Nanobody mutations against a phosphodiesterase GAF domain

The target was a GAF domain of the cGMP-dependent 3',5'-cyclic phosphodiesterase from Bos taurus. The site lay mainly on the helices at the two ends of its sequence, and the binder was a nanobody (VHH) of 117 residues.

Target sequence: DASSLQLKVLQYLQQETQASRCCLLLVSEDNLQLSCKVIGDKVLEEEISFPLTTGRLGQVVEDKKSIQLKDLTSEDMQQLQSMLGCEVQAMLCVPVISRATDQVVALACAFNKLGGDLFTDQDEHVIQHCFHYTSTVL

Starting binder: QLQLVESGGGLVQAGGSLRLSCTASGSADFMGWFRQGPGKEREFVAVIDVASGSPYYVDSVKGRFTISRDNAKNTLYLQMNSLKSEDTAVYYCAAMKFESGGPYLYWGKGTRVTVSS

The predicted pose of the binder on its target:
Amino acid sequence: DASSLQLKVLQYLQQETQASRCCLLLVSEDNLQLSCKVIGDKVLEEEISFPLTTGRLGQVVEDKKSIQLKDLTSEDMQQLQSMLGCEVQAMLCVPVISRATDQVVALACAFNKLGGDLFTDQDEHVIQHCFHYTSTVL
Amino acid sequence: QLQLVESGGGLVQAGGSLRLSCTASGSADFMGWFRQGPGKEREFVAVIDVASGSPYYVDSVKGRFTISRDNAKNTLYLQMNSLKSEDTAVYYCAAMKFESGGPYLYWGKGTRVTVSS
């Protein structure tokens, strides 16, 4: 299934971006929830889901623009920290857009760059490039 | 630089079958097939994880197409059964390598499949 593919892609992205963890937040068909089955180097036994509502993460789905930590609301931050089980000190969240529908199907996220650095434009490019032609597999 | 050479395209009647081949000049982490129909964007068809052999398909081809690989020949296959007119497209072999500075994505030149009614 797609979870093992997602795991390999996320492990690669962690190495290339120097993120301590990456995850893929899948957008539900009704655009109301985000769900995560793969975090870091693990496929979760049970999906974690949370609302894709009025927070900044919901706005990424609409405006299709990557965001960083400074862009998050307090609510977004708390949801992500709860999911990860750790404090988020840096973040890059990149929309994954279906070439077939031109809709955001997932948010690819990198967290806590090693050395305490901020994520860069090159990090964004690496993530975008990984999903350019494979977004429909998600 | 990884090179990909497709073969096996042709003209076939609806309900028929074709097998596409793609020979690679080197290793990759994922290999797959995309297609571009007349007036359409290139779209995903199928991919295989080279190490595990696990395949993934777009919904419209599930049950009809099978992606596989012969490791000894470094050759990727797409068995296409129960072909429909909407399967008419140029089919491209693709490979992705996870290396530092990448990922790197490579494309073949394509092989044409025409499904007539």

Numbering runs sequentially along each chain and follows no antibody scheme. All structures and outcomes here were computed rather than measured.

In the starting model, binder Phe30 lay against target Leu5 and Lys8, binder Asp49 formed a salt bridge with that lysine, and binder Phe98 rested on target Val9 and Tyr12. On the C-terminal helix, binder Phe44 covered target Thr136 and Val137, while binder Phe34, Leu105 and Trp107 gathered around target Tyr133. A script made each mutant from the running best, which at first was the starting binder.

Scored aspartate in place of Glu99 with threonine in place of Leu105. Predicted verdict: loss. Glu99 had made a backbone hydrogen bond to target Tyr12, and Leu105 had leaned on target Tyr133. The mutant could not be placed reliably on the target. Both new side chains are shorter and have different backbone preferences, but their effects could not be separated.

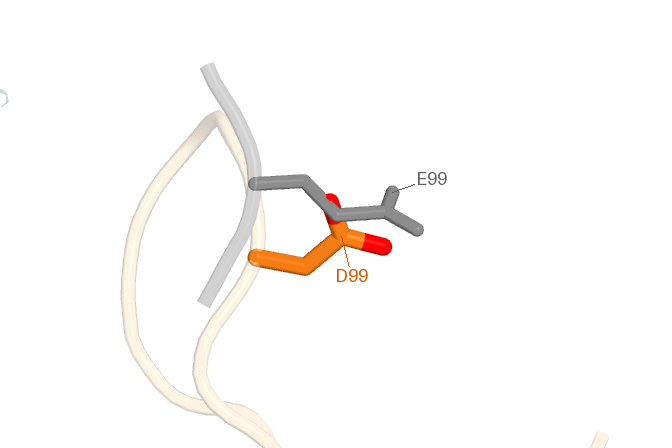
Aspartate in place of Glu99, with the old side chain gray and the new one orange; target residues, blue in these close-ups, were too distant to draw here. Only one of the repeated predictions is pictured each time, with dashes for its possible hydrogen bonds; the text follows the consensus of the predictions, so the two can differ.

With arginine in place of Pro103, the complex was predicted to be far less stable. The proline had nestled among target Tyr12, His129 and Cys130, with a backbone hydrogen bond to His129. No dependable pose emerged for the mutant. A compact ring that restrains the loop probably suited this junction between helices better than a long, flexible, charged chain.

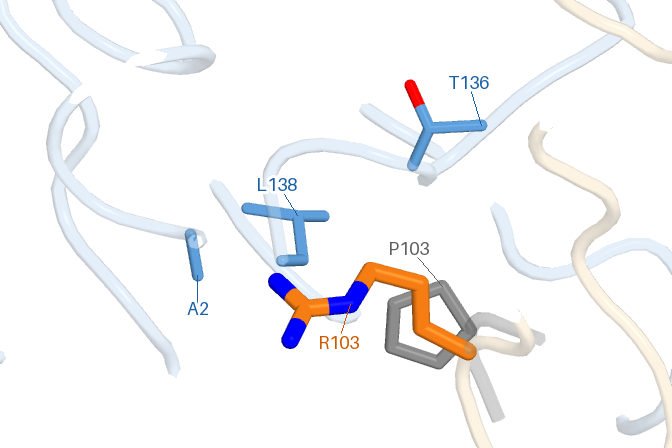
Arginine in place of Pro103, with the old binder overlaid on the new pose and target Ala2, Thr136 and Leu138 drawn.

The model suggested that tryptophan in place of Phe98 greatly loosened binding versus the running best. The phenyl ring had contacted target Val9 and Tyr12, whereas the mutant's placement was uncertain. Tryptophan is also aromatic, so the likely difficulty was fitting its larger ring system into the same space.

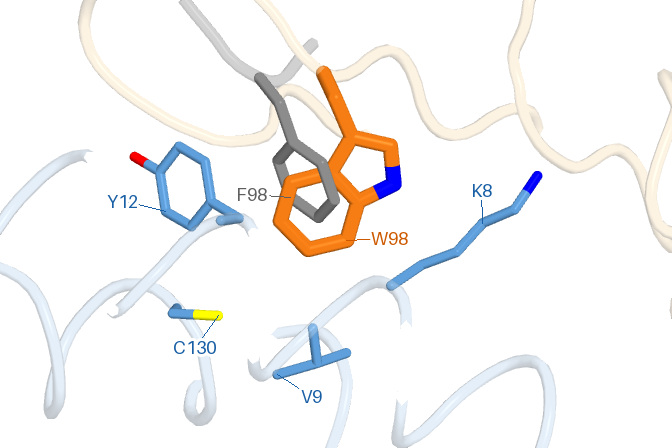
Tryptophan in place of Phe98, with target Lys8, Val9, Tyr12 and Cys130.

Note on tryptophan in place of Asp49 with serine in place of Glu99: predicted binding went down sharply. Asp49 had paired with target Lys8, and Glu99 had bonded through the backbone to target Tyr12. The new contacts could not be trusted. Serine can still make backbone bonds, while tryptophan cannot form a salt bridge, so position 49 was the likelier cause, though it was not isolated.

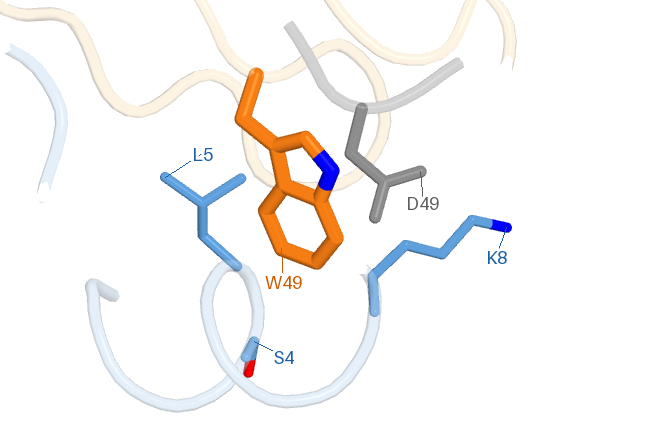
Tryptophan in place of Asp49, with target Ser4, Leu5 and Lys8.

Scored tyrosine in place of Phe30. Predicted verdict: loss. Phe30 had lain against target Leu5 and Lys8, and the mutant found no convincing pose. Tyrosine adds only a hydroxyl, which may have been too bulky or too polar for a contact made with leucine and the hydrocarbon stem of lysine.

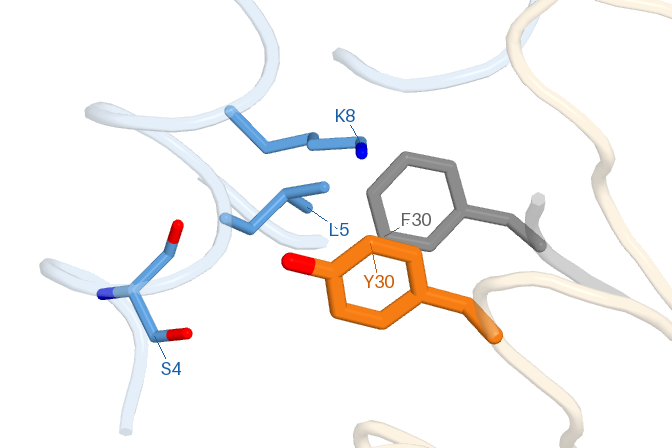
Tyrosine in place of Phe30, with target Ser4, Leu5 and Lys8.

With glutamate in place of Leu105, the modelled complex was slightly more stable. Both side chains rested against target Tyr133, glutamate presumably using its methylene groups while leaving its charge exposed to water. The position gained no new contact to explain the small improvement. This mutant became the running best.

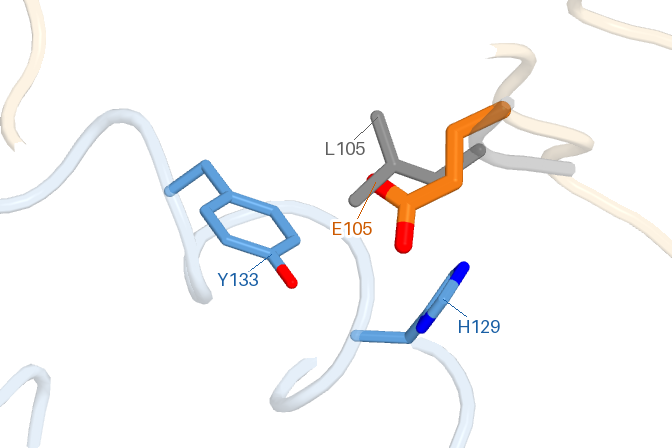
Glutamate in place of Leu105, with target His129 and Tyr133.

The model suggested that aspartate in place of Glu99, with serine in place of both Tyr104 and Glu105, loosened binding by a large margin. Glu99 had made its backbone bond to target Tyr12 and Glu105 had touched target Tyr133, while Tyr104 had no consistent partner on the target. The mutant's pose was unresolved. Shortening these side chains may have cost both packing and support for the loop.

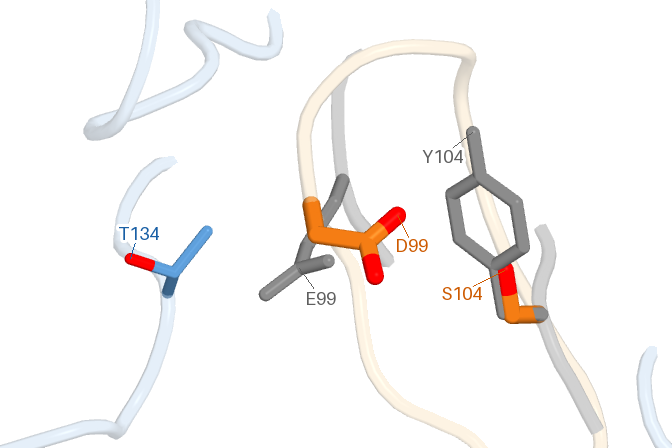
Aspartate in place of Glu99 and serine in place of Tyr104, with the old binder overlaid and target Thr134 drawn.

Note on glutamine in place of Asp49: predicted binding fell steeply. Aspartate had both touched target Lys8 and paired with its charge, and the mutant gave no reliable arrangement. Glutamine can form hydrogen bonds but is longer and neutral, so this single mutation pointed to a need for a short acid beside the lysine.

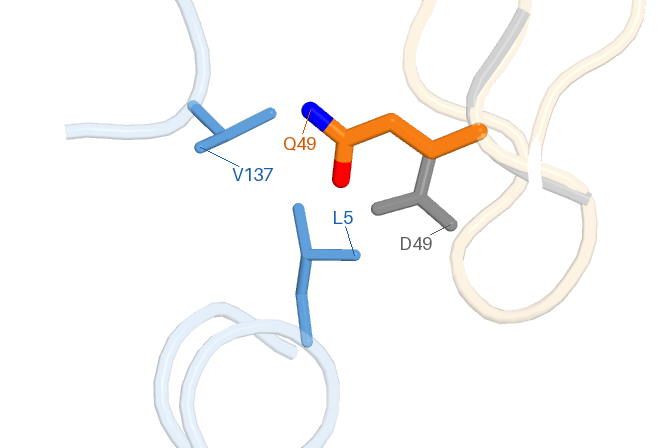
Glutamine in place of Asp49, with the old binder overlaid and target Leu5 and Val137 drawn.

Scored lysine in place of Asp49, valine in place of Tyr56 and serine in place of Glu105. Predicted verdict: large loss. Asp49 had engaged target Lys8, Tyr56 had covered target Asp1 and Ala2, and Glu105 had met target Tyr133. None of the replacements could be located with confidence. Repulsion between the lysines was plausible, as was poorer packing from the smaller side chains.

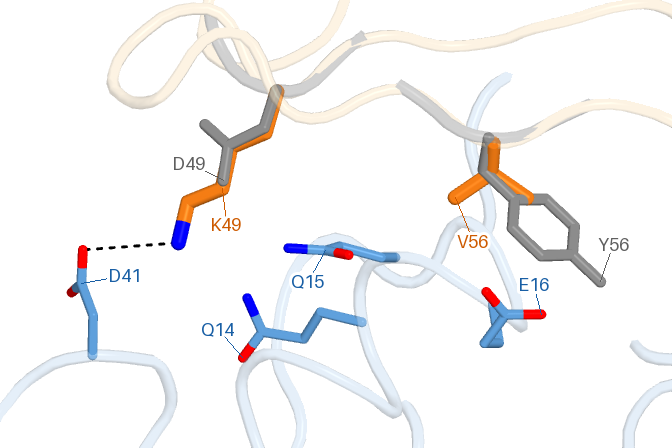
Valine in place of Tyr56 and lysine in place of Asp49, with the old binder overlaid and target Gln14, Gln15, Glu16 and Asp41 drawn.

With aspartate in place of Ala51 and proline in place of Ser100, the complex was predicted to be far more stable. Ala51 had only grazed target Lys8, but Asp51 formed a salt bridge with it, joining binder Asp49. Pro100, like the serine, scarcely reached target Glu16, so any benefit there may have come from stiffening the loop.

Elsewhere, binder Asp29 gained packing and a backbone hydrogen bond with target Lys8, binder Phe30 reached target Val9, and binder Tyr56 left target Asp1 and Ala2. The added charge pair was an appealing explanation, but neither mutation was tested alone. Both were carried forward.

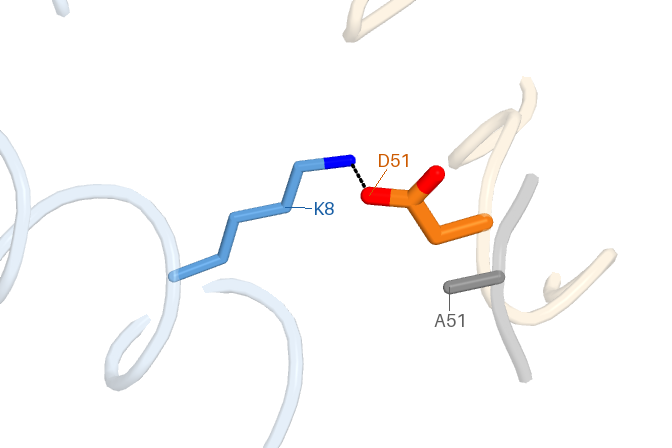
Aspartate in place of Ala51, with target Lys8.

The model suggested that histidine in place of Tyr56, isoleucine in place of Ala95 and tyrosine in place of Met96 together tightened binding. The pose shifted. Tyr56 had contacted target Leu5 and Val137, whereas His56 lay on target Ala2 and Leu5. Ala95 had made a backbone hydrogen bond to target Tyr133, while Ile95 had no lasting target contact. Met96 had touched target Cys130 and Tyr133, and Tyr96 now spanned target Tyr133 and Val137.

Binder Phe30 gained target Val137, binder Phe34 moved from target Tyr133 to Thr136 and Val137, and binder Asp29 let go of target Lys8. The gain may have reflected aromatic rings closing around the hydrophobic valine, though no single mutation could be credited. All three entered the running best.

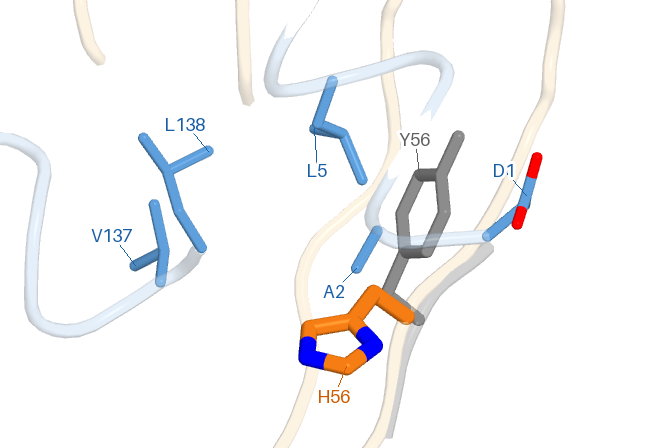
Histidine in place of Tyr56, with the old binder overlaid and target Asp1, Ala2, Leu5, Val137 and Leu138 drawn.

Note on histidine in place of Tyr96: computed binding dropped a long way. Histidine kept the contact with target Tyr133 but lost target Val137. Binder Phe30 also lost target Val9 and Val137, and binder Phe34 lost target Thr136. New contacts from binder Asp29 to target Lys8 and binder Phe98 to target Cys130 did not compensate. The smaller, more polar ring apparently failed to hold the hydrophobic cluster together.

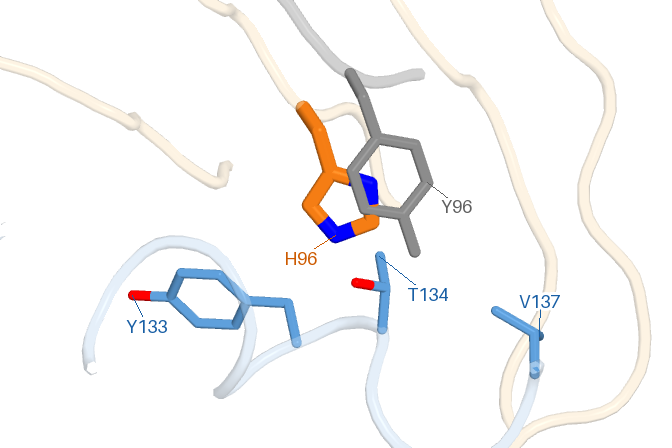
Histidine in place of Tyr96, with target Tyr133, Thr134 and Val137.

Scored tryptophan in place of Asp51 with tyrosine in place of Ser54. Predicted verdict: large loss. Asp51 had paired with target Lys8, and Ser54 had hydrogen-bonded to target Ser4 and the backbone of target Asp1. The mutant had no credible pose. Bulky rings were probably poor substitutes for small polar groups at this edge, although either could have been responsible.

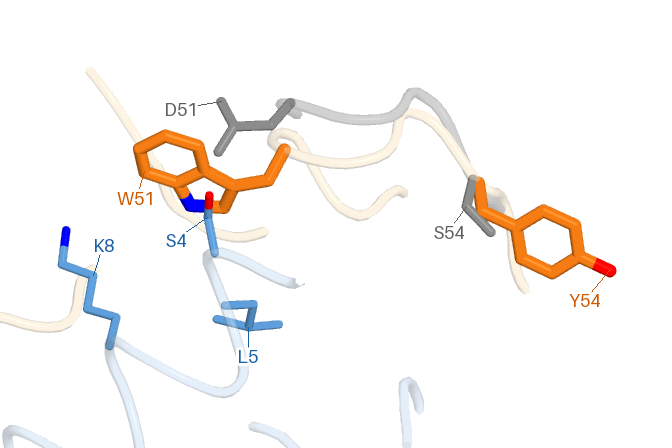
Tryptophan in place of Asp51 and tyrosine in place of Ser54, with the old binder overlaid and target Ser4, Leu5 and Lys8 drawn.

With glutamate in place of Gly101, tyrosine in place of Pro103 and isoleucine in place of Glu105, the modelled complex was much less stable. Gly101 had made a backbone hydrogen bond to target Glu16, Pro103 had linked target Tyr12 with His129 and Cys130, and Glu105 had rested on target Tyr133. The new contacts were uncertain. Replacing glycine and proline could have reshaped the loop, and the new acid may have repelled target Glu16.

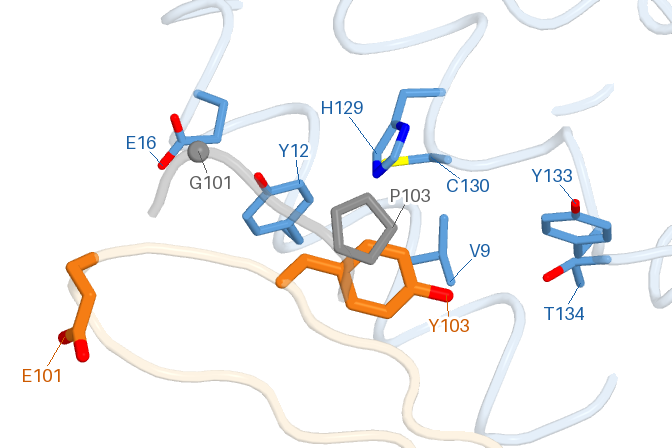
Tyrosine in place of Pro103 and glutamate in place of Gly101, with target residues including Tyr12, Glu16, His129 and Cys130.

The model suggested that serine in place of Gly102 greatly loosened binding. The backbone hydrogen bond to target Tyr12 survived, but the binder moved. Its Phe30 traded target Val9 and Val137 for Ser4, its Phe34 traded target Thr136 for Tyr133, and its Asp29 touched target Lys8. The loop may have needed glycine's small size or backbone freedom to keep the distant rings seated.

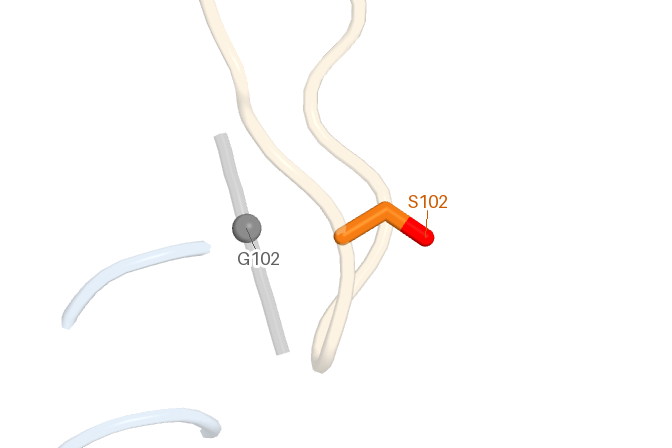
Serine in place of Gly102, with the old binder overlaid and no target residue near enough to draw.

Note on tryptophan in place of both Val47 and Asp49, with histidine in place of Pro55: predicted binding went far down. Val47 had contacted target Leu5 and Val137, Asp49 had paired with target Lys8, and Pro55 had shared a backbone-to-backbone hydrogen bond with target Asp1. No trustworthy pose was obtained. Crowding and removal of the acid were both reasonable suspects.

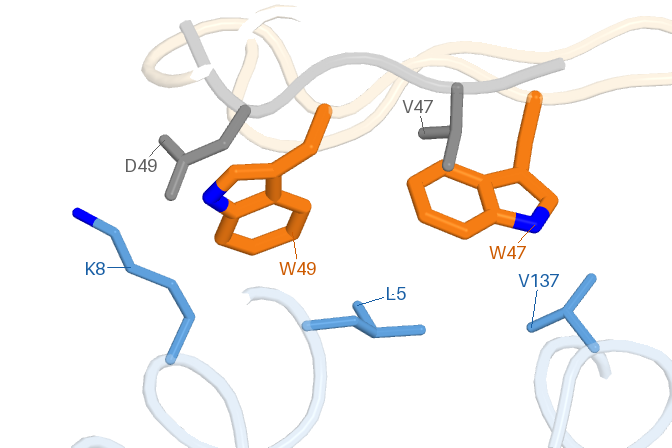
Tryptophan in place of both Val47 and Asp49, with target Leu5, Lys8 and Val137.

Scored tyrosine in place of Phe30 again, on the current running best. Predicted verdict: large loss. Tyrosine kept target Leu5 and Lys8 and added a hydrogen bond to the Leu5 backbone, but gave up target Val9 and Val137. Binder Phe34 lost target Thr136 and Val137, and binder Ser54 lost its bond to target Asp1, although binder Asp29 and His56 gained bonds to target Lys8 and Val137, respectively. The extra hydrogen bonds seemingly could not repay the lost hydrophobic packing.

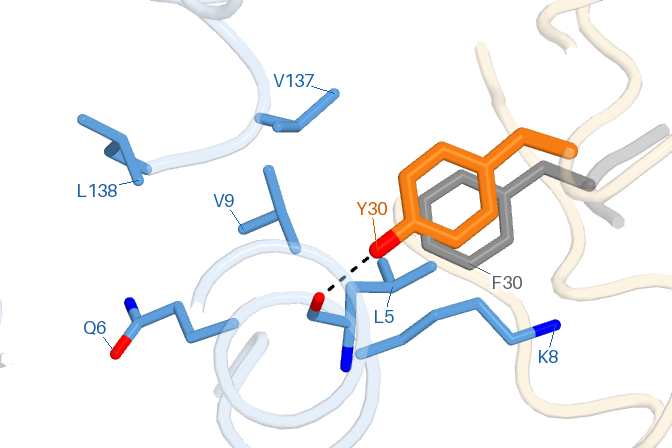
Tyrosine in place of Phe30, with target residues including Leu5, Lys8, Val9 and Val137.

With asparagine in place of Phe98, the complex was computed to be far less stable. The ring had spanned both helices, touching target Lys8, Val9, Tyr12 and Thr134, and the mutant's position was left in doubt. A small polar amide probably could not fill that space. Taken with the tryptophan result, this suggested that both size and hydrophobicity mattered here.

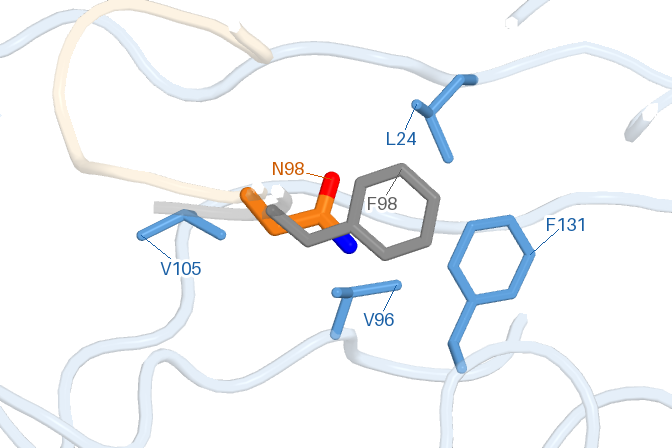
Asparagine in place of Phe98, with the old binder overlaid and target Leu24, Val96, Val105 and Phe131 drawn.

The model suggested that tyrosine in place of His56, leucine in place of Phe98 and arginine in place of Glu105 loosened binding. Tyr56 kept target Ala2 but exchanged target Leu5 for Asp1 and Val137. Leu98 retained target Lys8 and Tyr12 while losing Val9 and Thr134. Arg105 still lay on target Tyr133 but brought its positive charge close to target Arg99. Among other changes, binder Tyr96 gained target Thr134 and binder Phe30 lost target Lys8. Thinner packing and charge repulsion may both have contributed.

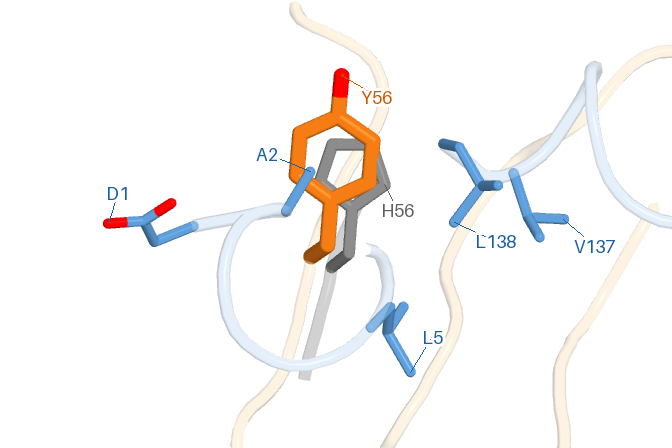
Tyrosine in place of His56, with target Asp1, Ala2, Leu5, Val137 and Leu138.

The overall best design carried Asp51, His56, Ile95, Tyr96, Pro100 and Glu105. It was predicted to bind far better than the starting binder, and its interface was modelled with confidence.

Final binder: QLQLVESGGGLVQAGGSLRLSCTASGSADFMGWFRQGPGKEREFVAVIDVDSGSPHYVDSVKGRFTISRDNAKNTLYLQMNSLKSEDTAVYYCAIYKFEPGGPYEYWGKGTRVTVSS

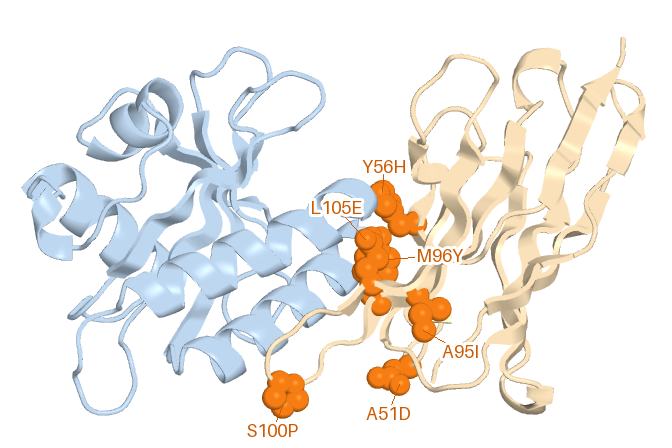
The whole final complex, with the target pale blue, the binder pale orange and the side chains that differ from the start as orange spheres.

The predictions favored a hydrophobic face spanning both target helices. Binder Phe30 and Phe98 bridged them, supported by binder Phe34, Phe44, Val47 and Tyr96 around target Val137. The fit appeared exacting: tyrosine at binder position 30, histidine at 96, and tryptophan or asparagine at 98 each lowered predicted binding on its own.

Around that face, they favored short acids at binder positions 49 and 51 for target Lys8, with the clearest evidence at 49, and slightly preferred glutamate to leucine at binder position 105. Binder Gly102 and Pro103 were best retained, in a loop whose backbone bonded to target Tyr12, Glu16 and His129. Support for a small polar residue at binder position 54, and for binder Asp51, His56, Ile95 and Pro100, came only from combined mutations. The models argued against removing the acids, putting bulky rings where small residues met the target, and trading hydrophobic packing for hydrogen bonds. More tentatively, they disfavored positive charge near target Lys8 or Arg99.